Side-chain swaps in a minibinder designed against YdaF

The target is ribosomal N-acetyltransferase YdaF: MKLENERIILRPIAKQDAARVLEYRADKIANAYQGWIPENLEEVETFIEKNPAEFNQPESWFQLVILEKETGNLVGDIGVHFFGEENLQVEFGITLDKAFQGKALASESLNLLINYLFKDLKKHRIMASLDPRNTASEKLMQRLGLRKEAHFVKSYYQNGTWADDVVFAILSEEWK

The starting binder is: SLLDRISPEAAEYLEAMFRSKGVRGQQPRSLKRRVRAALAAALARAEGGPPEVRRVLEETSRFVDSLSLNQLFKIYLEVN

A model of the two together, with the target as the first chain:
């Protein structure tokens, strides 16, 4: 599968992407709120090997990479989790290389993906969860039109402290 | 492996949970939420049951709660 517009391509993560994915994800400061920070190339290669062969499988996780068309640069990745009865719900997570932040690439990529999920795959609901201290991600959810549905106060023990978890979601009938 | 910090019985339980349909393929934050929910439900069902079953579930629950998202997800990748 492949999704694209004038500026970006979304395609399945592939073995040749491993070094680039490691490069931007391994930065612990930039990715302080991400759930996966790989330590070495083998860890990323193992993750890539386990990616499903086909998109949209029930109860599966599918990783996409974001390519900038003009340069061919791999600028980030999106995890897409398919879940729930009749395979009608999706949770996503996005990681963007800090060098490519501030260019609306995350917003464009997620608009492209969400539109496909709702219009072509007929999903019912799309959600994301995040640490509310990650204000950039919270603002991104709001720009995409996702509504804050829950705020779980100090519900996770993380890195020696208790952290919050916030859930954003959008329904198919709310998507333009 | 972080699984070495807990009893073999708790490690086996967590591994089986990570391989289950309802937990496979979860994003790191959703993985932790779903695992915690499944453990809470299992603890509720074990109320009044064998003490060793409750002990294993309680140990597993405390362990999961003590992990960062990154640590939990790395265990998930190790298992799957």
């Amino acid at each position: 599968m492949k999704l694209e517009n004038e500026r970006i391509i979304l395609r399945p993560i592939a073995k040749q992407d491993a070094a680039r994915v490691l490069e931007y994800r391994a930065d612990k400061i930039a990715n302080a709120y991400q759930g996966w920070i790989p330590e070495n190339l083998e860890e990323v290669e193992t993750f890539i090997e386990k990616n499903p062969a086909e998109f949209n499988q029930p109860e599966s996780w599918f990783q996409l990479v974001i390519l900038e068309k003009e340069t061919g640069n791999l600028v980030g990745d999106i995890g897409v989790h398919f879940f729930g009865e009749e395979n009608l719900q999706v949770e996503f997570g996005i990681t963007l290389d800090k060098a490519f932040q501030g260019k609306a690439l995350a917003s464009e990529s997620l608009n492209l993906l969400i539109n496909y999920l709702f219009k072509d795959l007929k999903k019912h609901r799309i959600m994301a969860s995040l640490d509310p201290r990650n204000t950039a991600s919270e603002k991104l959810m709001q720009r995409l039109g996702l509504r804050k549905e829950a705020h779980f106060v100090k519900s996770y023990y993380q890195n020696g402290t208790w952290a919050d978890d916030v859930v954003f979601a959008i329904l198919s009938e709310e998507w333009k | 492996s972080l699984l070495d910090r807990i009893s073999p019985e708790a490690a086996e339980y967590l591994e089986a949970m990570f391989r289950s349909k309802g937990v496979r393929g979860q994003q790191p934050r959703s993985l932790k939420r779903r695992v915690r929910a499944a453990l809470a439900a299992a603890l509720a069902r074990a109320e009044g049951g064998p003490p060793e079953v409750r002990r294993v579930l309680e140990e597993t629950s405390r362990f999961v709660d003590s992990l960062s998202l990154n640590q939990l997800f790395k265990i998930y990748l190790e298992v799957n």

All structures and binding outcomes here come from computational prediction, not measurement.

Variant 1, with alanine in place of Gln26 and leucine in place of Gln27, is a far better predicted binder than the starting design and becomes the parent. In this binder loop, Gln27 rests against target Trp61, Glu91 and Phe92 and hydrogen-bonds to the backbone of target Gly79. Leucine loses the bond but extends the packing to target Gly79 and His81, suggesting that this partly aromatic site suits a nonpolar side chain. Binder Ala26 only grazes the histidine that Gln26 lay against; neither swap is tested alone.

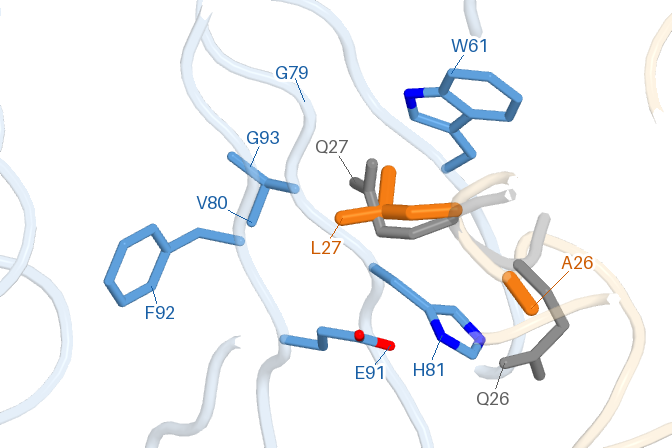
Leu27 and Ala26 near target Trp61, His81 and Phe92, with old side chains gray, new ones orange and target residues blue. Throughout, dashed lines are the polar contacts of just the one model drawn; the description keeps to bonds found in a majority of the models.

Proline in place of Lys21 and serine in place of Asn70 make variant 2 a poorer predicted binder. Serine preserves the hydrogen bonds from helix 4 to the backbone of target Gly35 and Ile37, whereas the loop proline scarcely reaches target Glu59. Losing lysine's packing there may contribute.

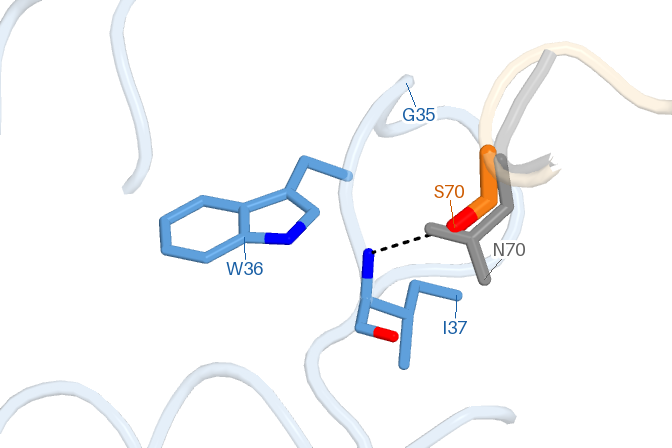
Serine in place of Asn70, beside target Gly35, Trp36 and Ile37.

Variant 3 has tyrosine in place of both Lys21 and Asn80 and serine in place of Arg24, and is a poorer predicted binder. All these loop positions loosen their hold, and backbone hydrogen bonds to target Glu59, His81 and Lys50 disappear, plausibly explaining the decline.

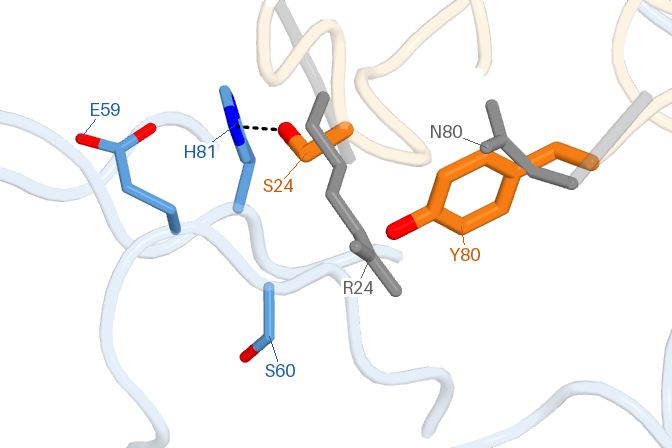
The Ser24 and Tyr80 swaps, with target Glu59, Ser60 and His81.

With histidine in place of Arg33 and phenylalanine in place of Arg34, variant 4 is a poorer predicted binder. These helix 2 positions still touch target Phe152 and Phe83, but lose salt bridges to target Asp165 and Glu91 and a hydrogen bond to target Ser129. This acidic patch appears to favor positive charge.

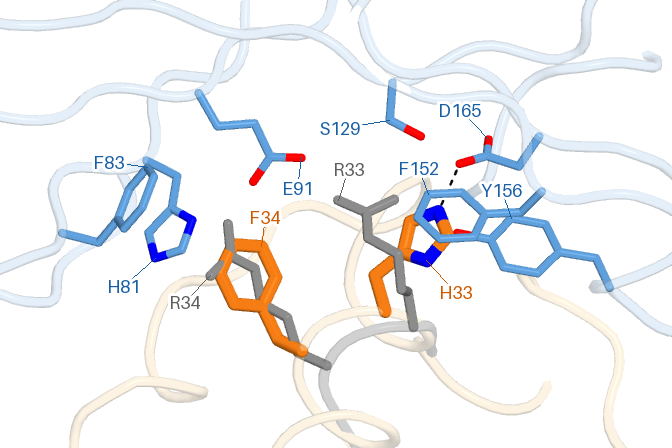
The His33 and Phe34 swaps, with target Phe83, Glu91, Phe152 and Asp165.

Valine in place of Arg29 and proline in place of Leu69 give a better predicted binder, variant 5, which becomes the parent. The loop valine keeps only target Ser129 as a partner, giving up a salt bridge to target Asp165, while the helix 4 proline exchanges target Gly35 for Gln158. Binder Leu27, Pro28 and Arg33 gain contacts with target Val80, Trp36 and Glu91, respectively, so a smaller residue 29 may let its neighbors settle closer.

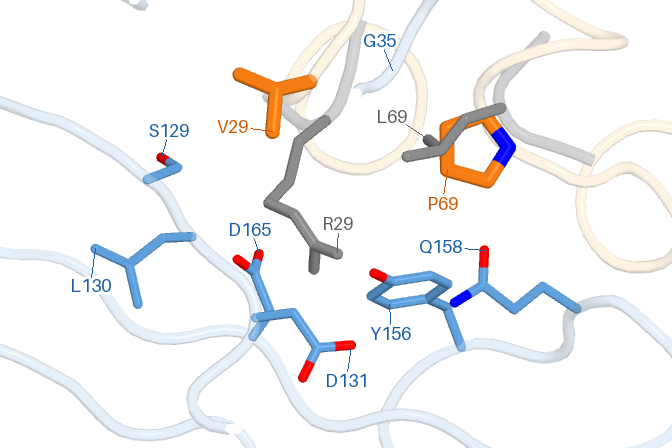
The Val29 and Pro69 swaps, with target Ser129, Tyr156, Gln158 and Asp165.

Variant 6, carrying valine in place of Arg34 and methionine in place of Phe73, is a far poorer predicted binder. Valine loses the salt bridge to target Glu91 and the packing against target His81 and Phe83. In helix 4, methionine trades target Phe47 for Trp61, and binder Lys74 loses its salt bridge to target Glu43. Either swap could be responsible.

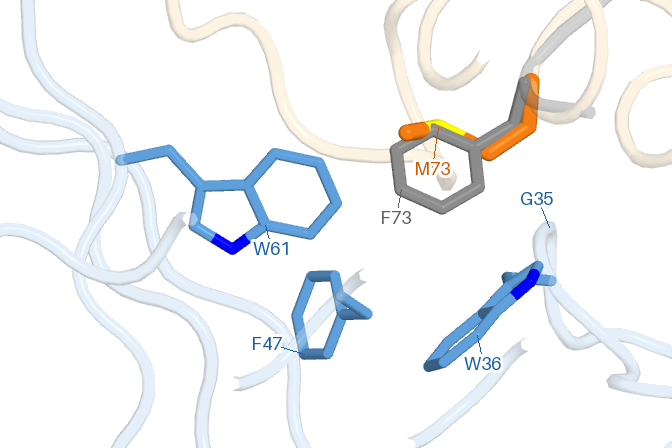
Methionine in place of Phe73, near target Trp36, Phe47 and Trp61.

Asparagine in place of Arg24 and serine in place of Asn70 leave variant 7 a poorer predicted binder. Both positions retain their hydrogen bonds, and Asn24 adds one to the backbone of target Glu59, so the contacts do not explain the result.

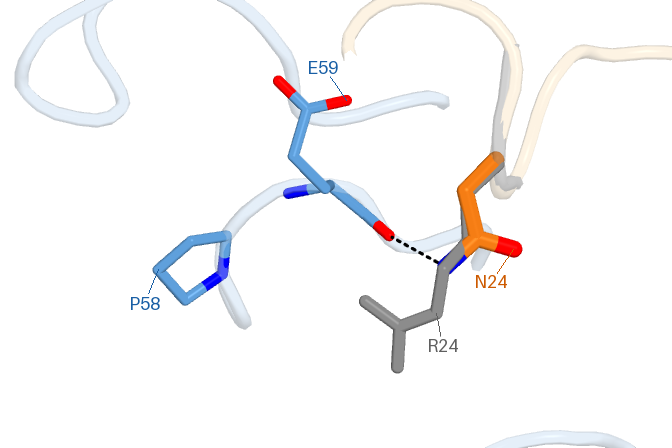
Asparagine in place of Arg24, near target Pro58 and Glu59.

Variant 8 restores glutamine in place of both Ala26 and Leu27 and is a much poorer predicted binder. No reliable binding arrangement emerges. Removing leucine's packing against the target strands around Val80 and Phe92 is a likely cause, since alanine makes little contact.

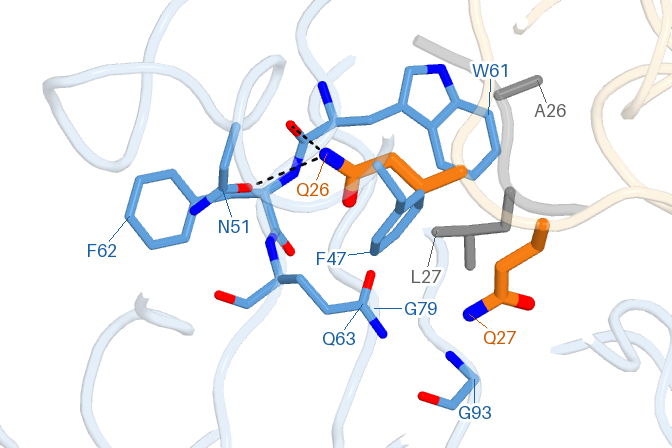
The Gln26 and Gln27 swaps, with target Phe47, Trp61 and Gly79.

In variant 9, alanine in place of Asp65 and arginine in place of Asn80 yield a poorer predicted binder. Position 65, in helix 3, only brushes target Tyr157 either way, and the terminal arginine adds packing and a hydrogen bond with target Lys50. These contacts leave the decline unexplained.

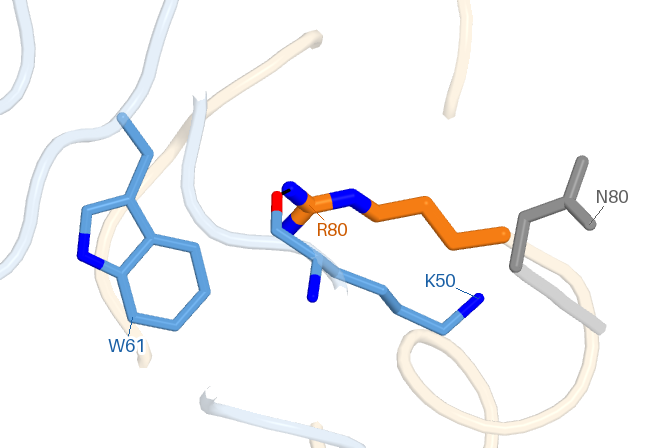
Arginine in place of Asn80, near target Lys50 and Trp61.

Variant 10 combines phenylalanine in place of Pro28, asparagine in place of Val29 and serine in place of Arg34, and is a far poorer predicted binder. Phenylalanine reaches target Phe47, and asparagine hydrogen-bonds to target Gly35 and Tyr156. Serine, however, forfeits arginine's contacts, and binder Arg33 loses its bond to target Ser129. As in variants 4 and 6, losing Arg34's salt bridge may matter.

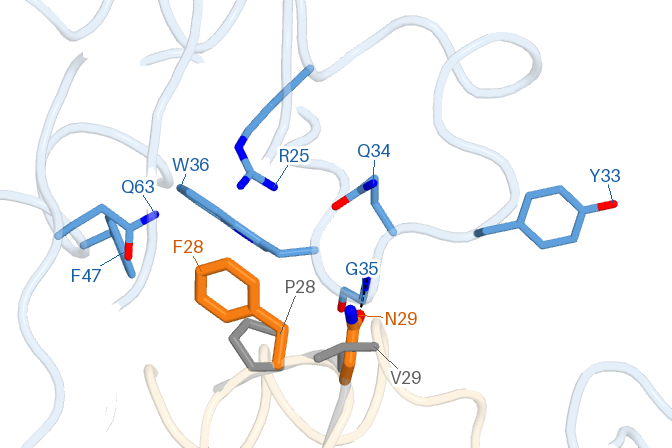
The Phe28 and Asn29 swaps, with target Gly35, Trp36 and Phe47.

Glycine in place of Arg24, arginine in place of Ala26 and glutamate in place of Leu27 make variant 11 a far poorer predicted binder. Its placement on the target is uncertain. Burying a charge in leucine's site, beside target Glu91, is probably costly, and glycine may loosen the loop.

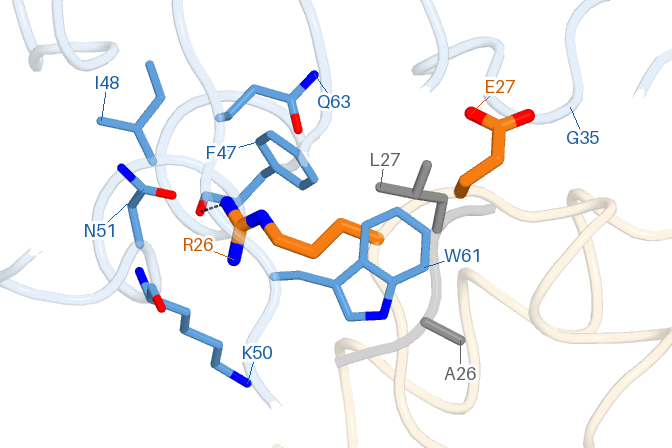
The Glu27 and Arg26 swaps, with target Phe47, Lys50 and Trp61.

Variant 12, with serine in place of Gly25, threonine in place of Leu27 and isoleucine in place of Asp65, is a much poorer predicted binder. It cannot be positioned reliably. Of the replaced residues, only leucine packs firmly against the target, and the shorter, more polar threonine may fill its site badly.

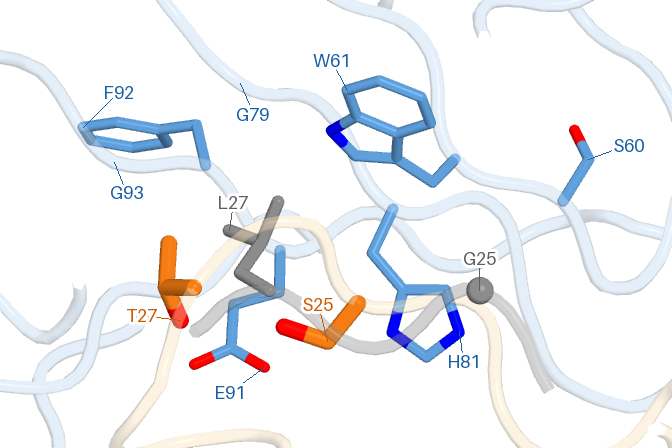
The Thr27 and Ser25 swaps laid onto the parent's pose, with target Trp61, His81 and Phe92.

Alanine in place of Gly49, leucine in place of Pro69 and tyrosine in place of Asn80 make variant 13 a better predicted binder and the new parent. Leu69 keeps target Tyr156 and Gln158, regains target Gly35 and adds a backbone hydrogen bond to Gln158. Tyr80 retains the backbone bond to target Lys50 and, along with binder Leu77, now lies against target Trp61. Ala49, in a loop, makes no lasting contact. The added packing plausibly helps, though tyrosine makes no such contact in variant 3. Leucine's return also hints that valine drives the gain in variant 5.

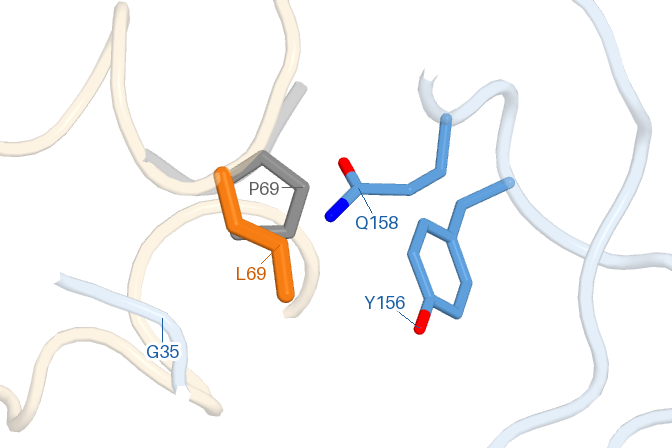
Leucine in place of Pro69, near target Gly35, Tyr156 and Gln158.

Variant 14 has glutamine in place of Arg5, tyrosine in place of Lys32 and aspartate in place of Glu47, and is a far poorer predicted binder. Lys32, in helix 2, lies against target Tyr156 and hydrogen-bonds to the backbone of target Tyr157; tyrosine does neither. The binder shifts, losing bonds to target Glu59 and His81. Because loop positions 5 and 47 make no stable contact, the Lys32 swap is the likeliest cause.

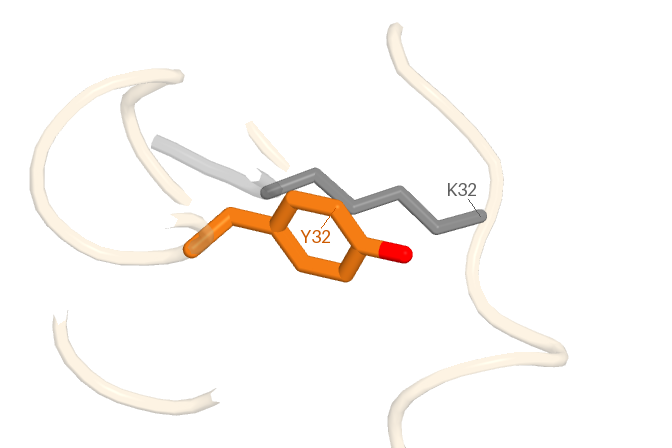
Tyrosine in place of Lys32, with the parent laid onto the new pose.

With glutamate in place of Leu67 and glutamine in place of Phe73, variant 15 is a far poorer predicted binder. The modelled complex is unreliable. Leu67, in a loop, only skims target Tyr157, so the greater loss is probably phenylalanine's aromatic packing against target Trp36 and Phe47.

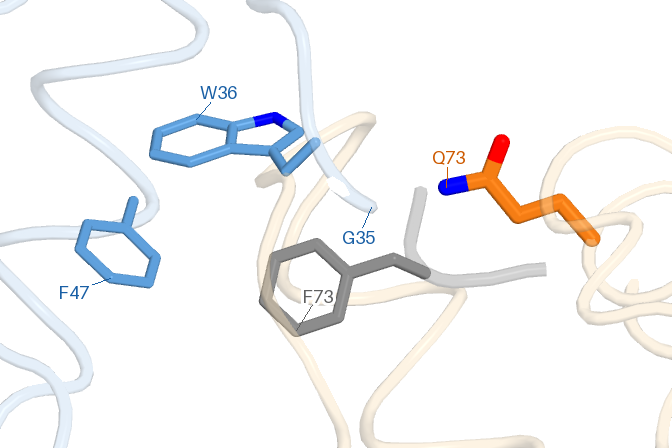
The Gln73 swap laid onto the parent's pose, with target Gly35, Trp36 and Phe47.

Methionine in place of Arg36, serine in place of Asp65 and valine in place of Leu67 give variant 16, a comparable predicted binder, and the parent is retained. Old and new residues at most graze target Ser155 or Tyr157, consistent with a tolerant interface edge.

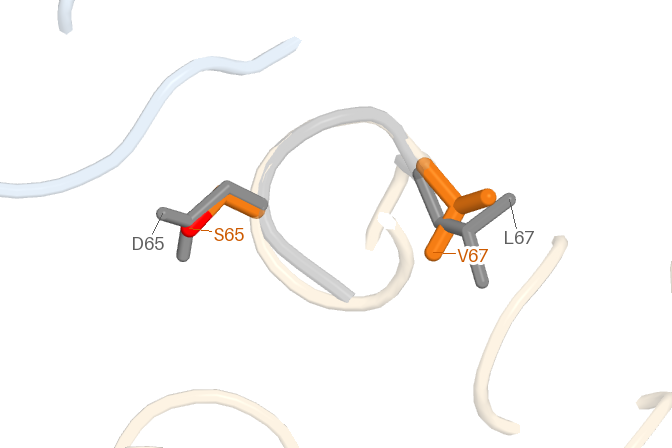
Serine in place of Asp65 and valine in place of Leu67.

Variant 17, with asparagine in place of Pro28 and glutamate in place of Tyr76, is a much poorer predicted binder. No dependable orientation is found. Proline rests against target Gly35 and Trp36 and may stiffen the loop carrying binder Leu27. Tyr76 has no persistent target contact, although its swap could disturb helix 4.

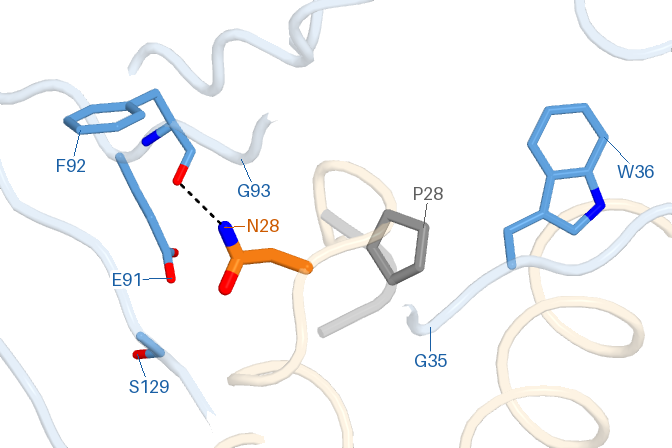
Asparagine in place of Pro28, with target Gly35, Trp36 and Glu91.

The best design is variant 13, a far better predicted binder than the start, with a confidently modelled interface. It carries forward Ala26, Leu27, Val29, Ala49 and Tyr80: SLLDRISPEAAEYLEAMFRSKGVRGALPVSLKRRVRAALAAALARAEGAPPEVRRVLEETSRFVDSLSLNQLFKIYLEVY

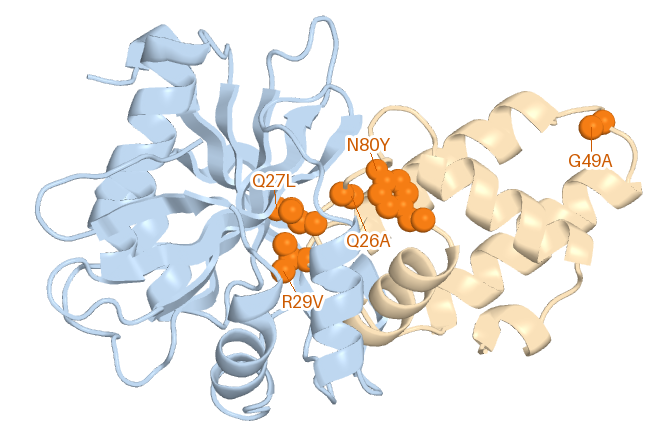
The final complex, with the target pale blue, the binder pale orange and side chains that differ from the start as orange spheres.

The predictions favor a binder loop with nonpolar Leu27 against the target strands bearing His81 and Phe92, followed by rigid Pro28 and compact Val29. In helix 2 they favor long, basic side chains: Lys32 beside target Tyr156, and Arg33 and Arg34 at the acidic patch of target Glu91 and Asp165. Toward the binder's end, they favor Leu69 against target Tyr156 and Gln158, and bulky Phe73, Leu77 and Tyr80 over the aromatic surface of target Trp36, Phe47 and Trp61. They disfavor polar residues at binder positions 27 and 73 and replacement of Pro28, Lys32, Arg33 or Arg34, while binder positions 36, 65 and 67 appear more forgiving. Because every variant combines swaps, each single-position preference remains an inference.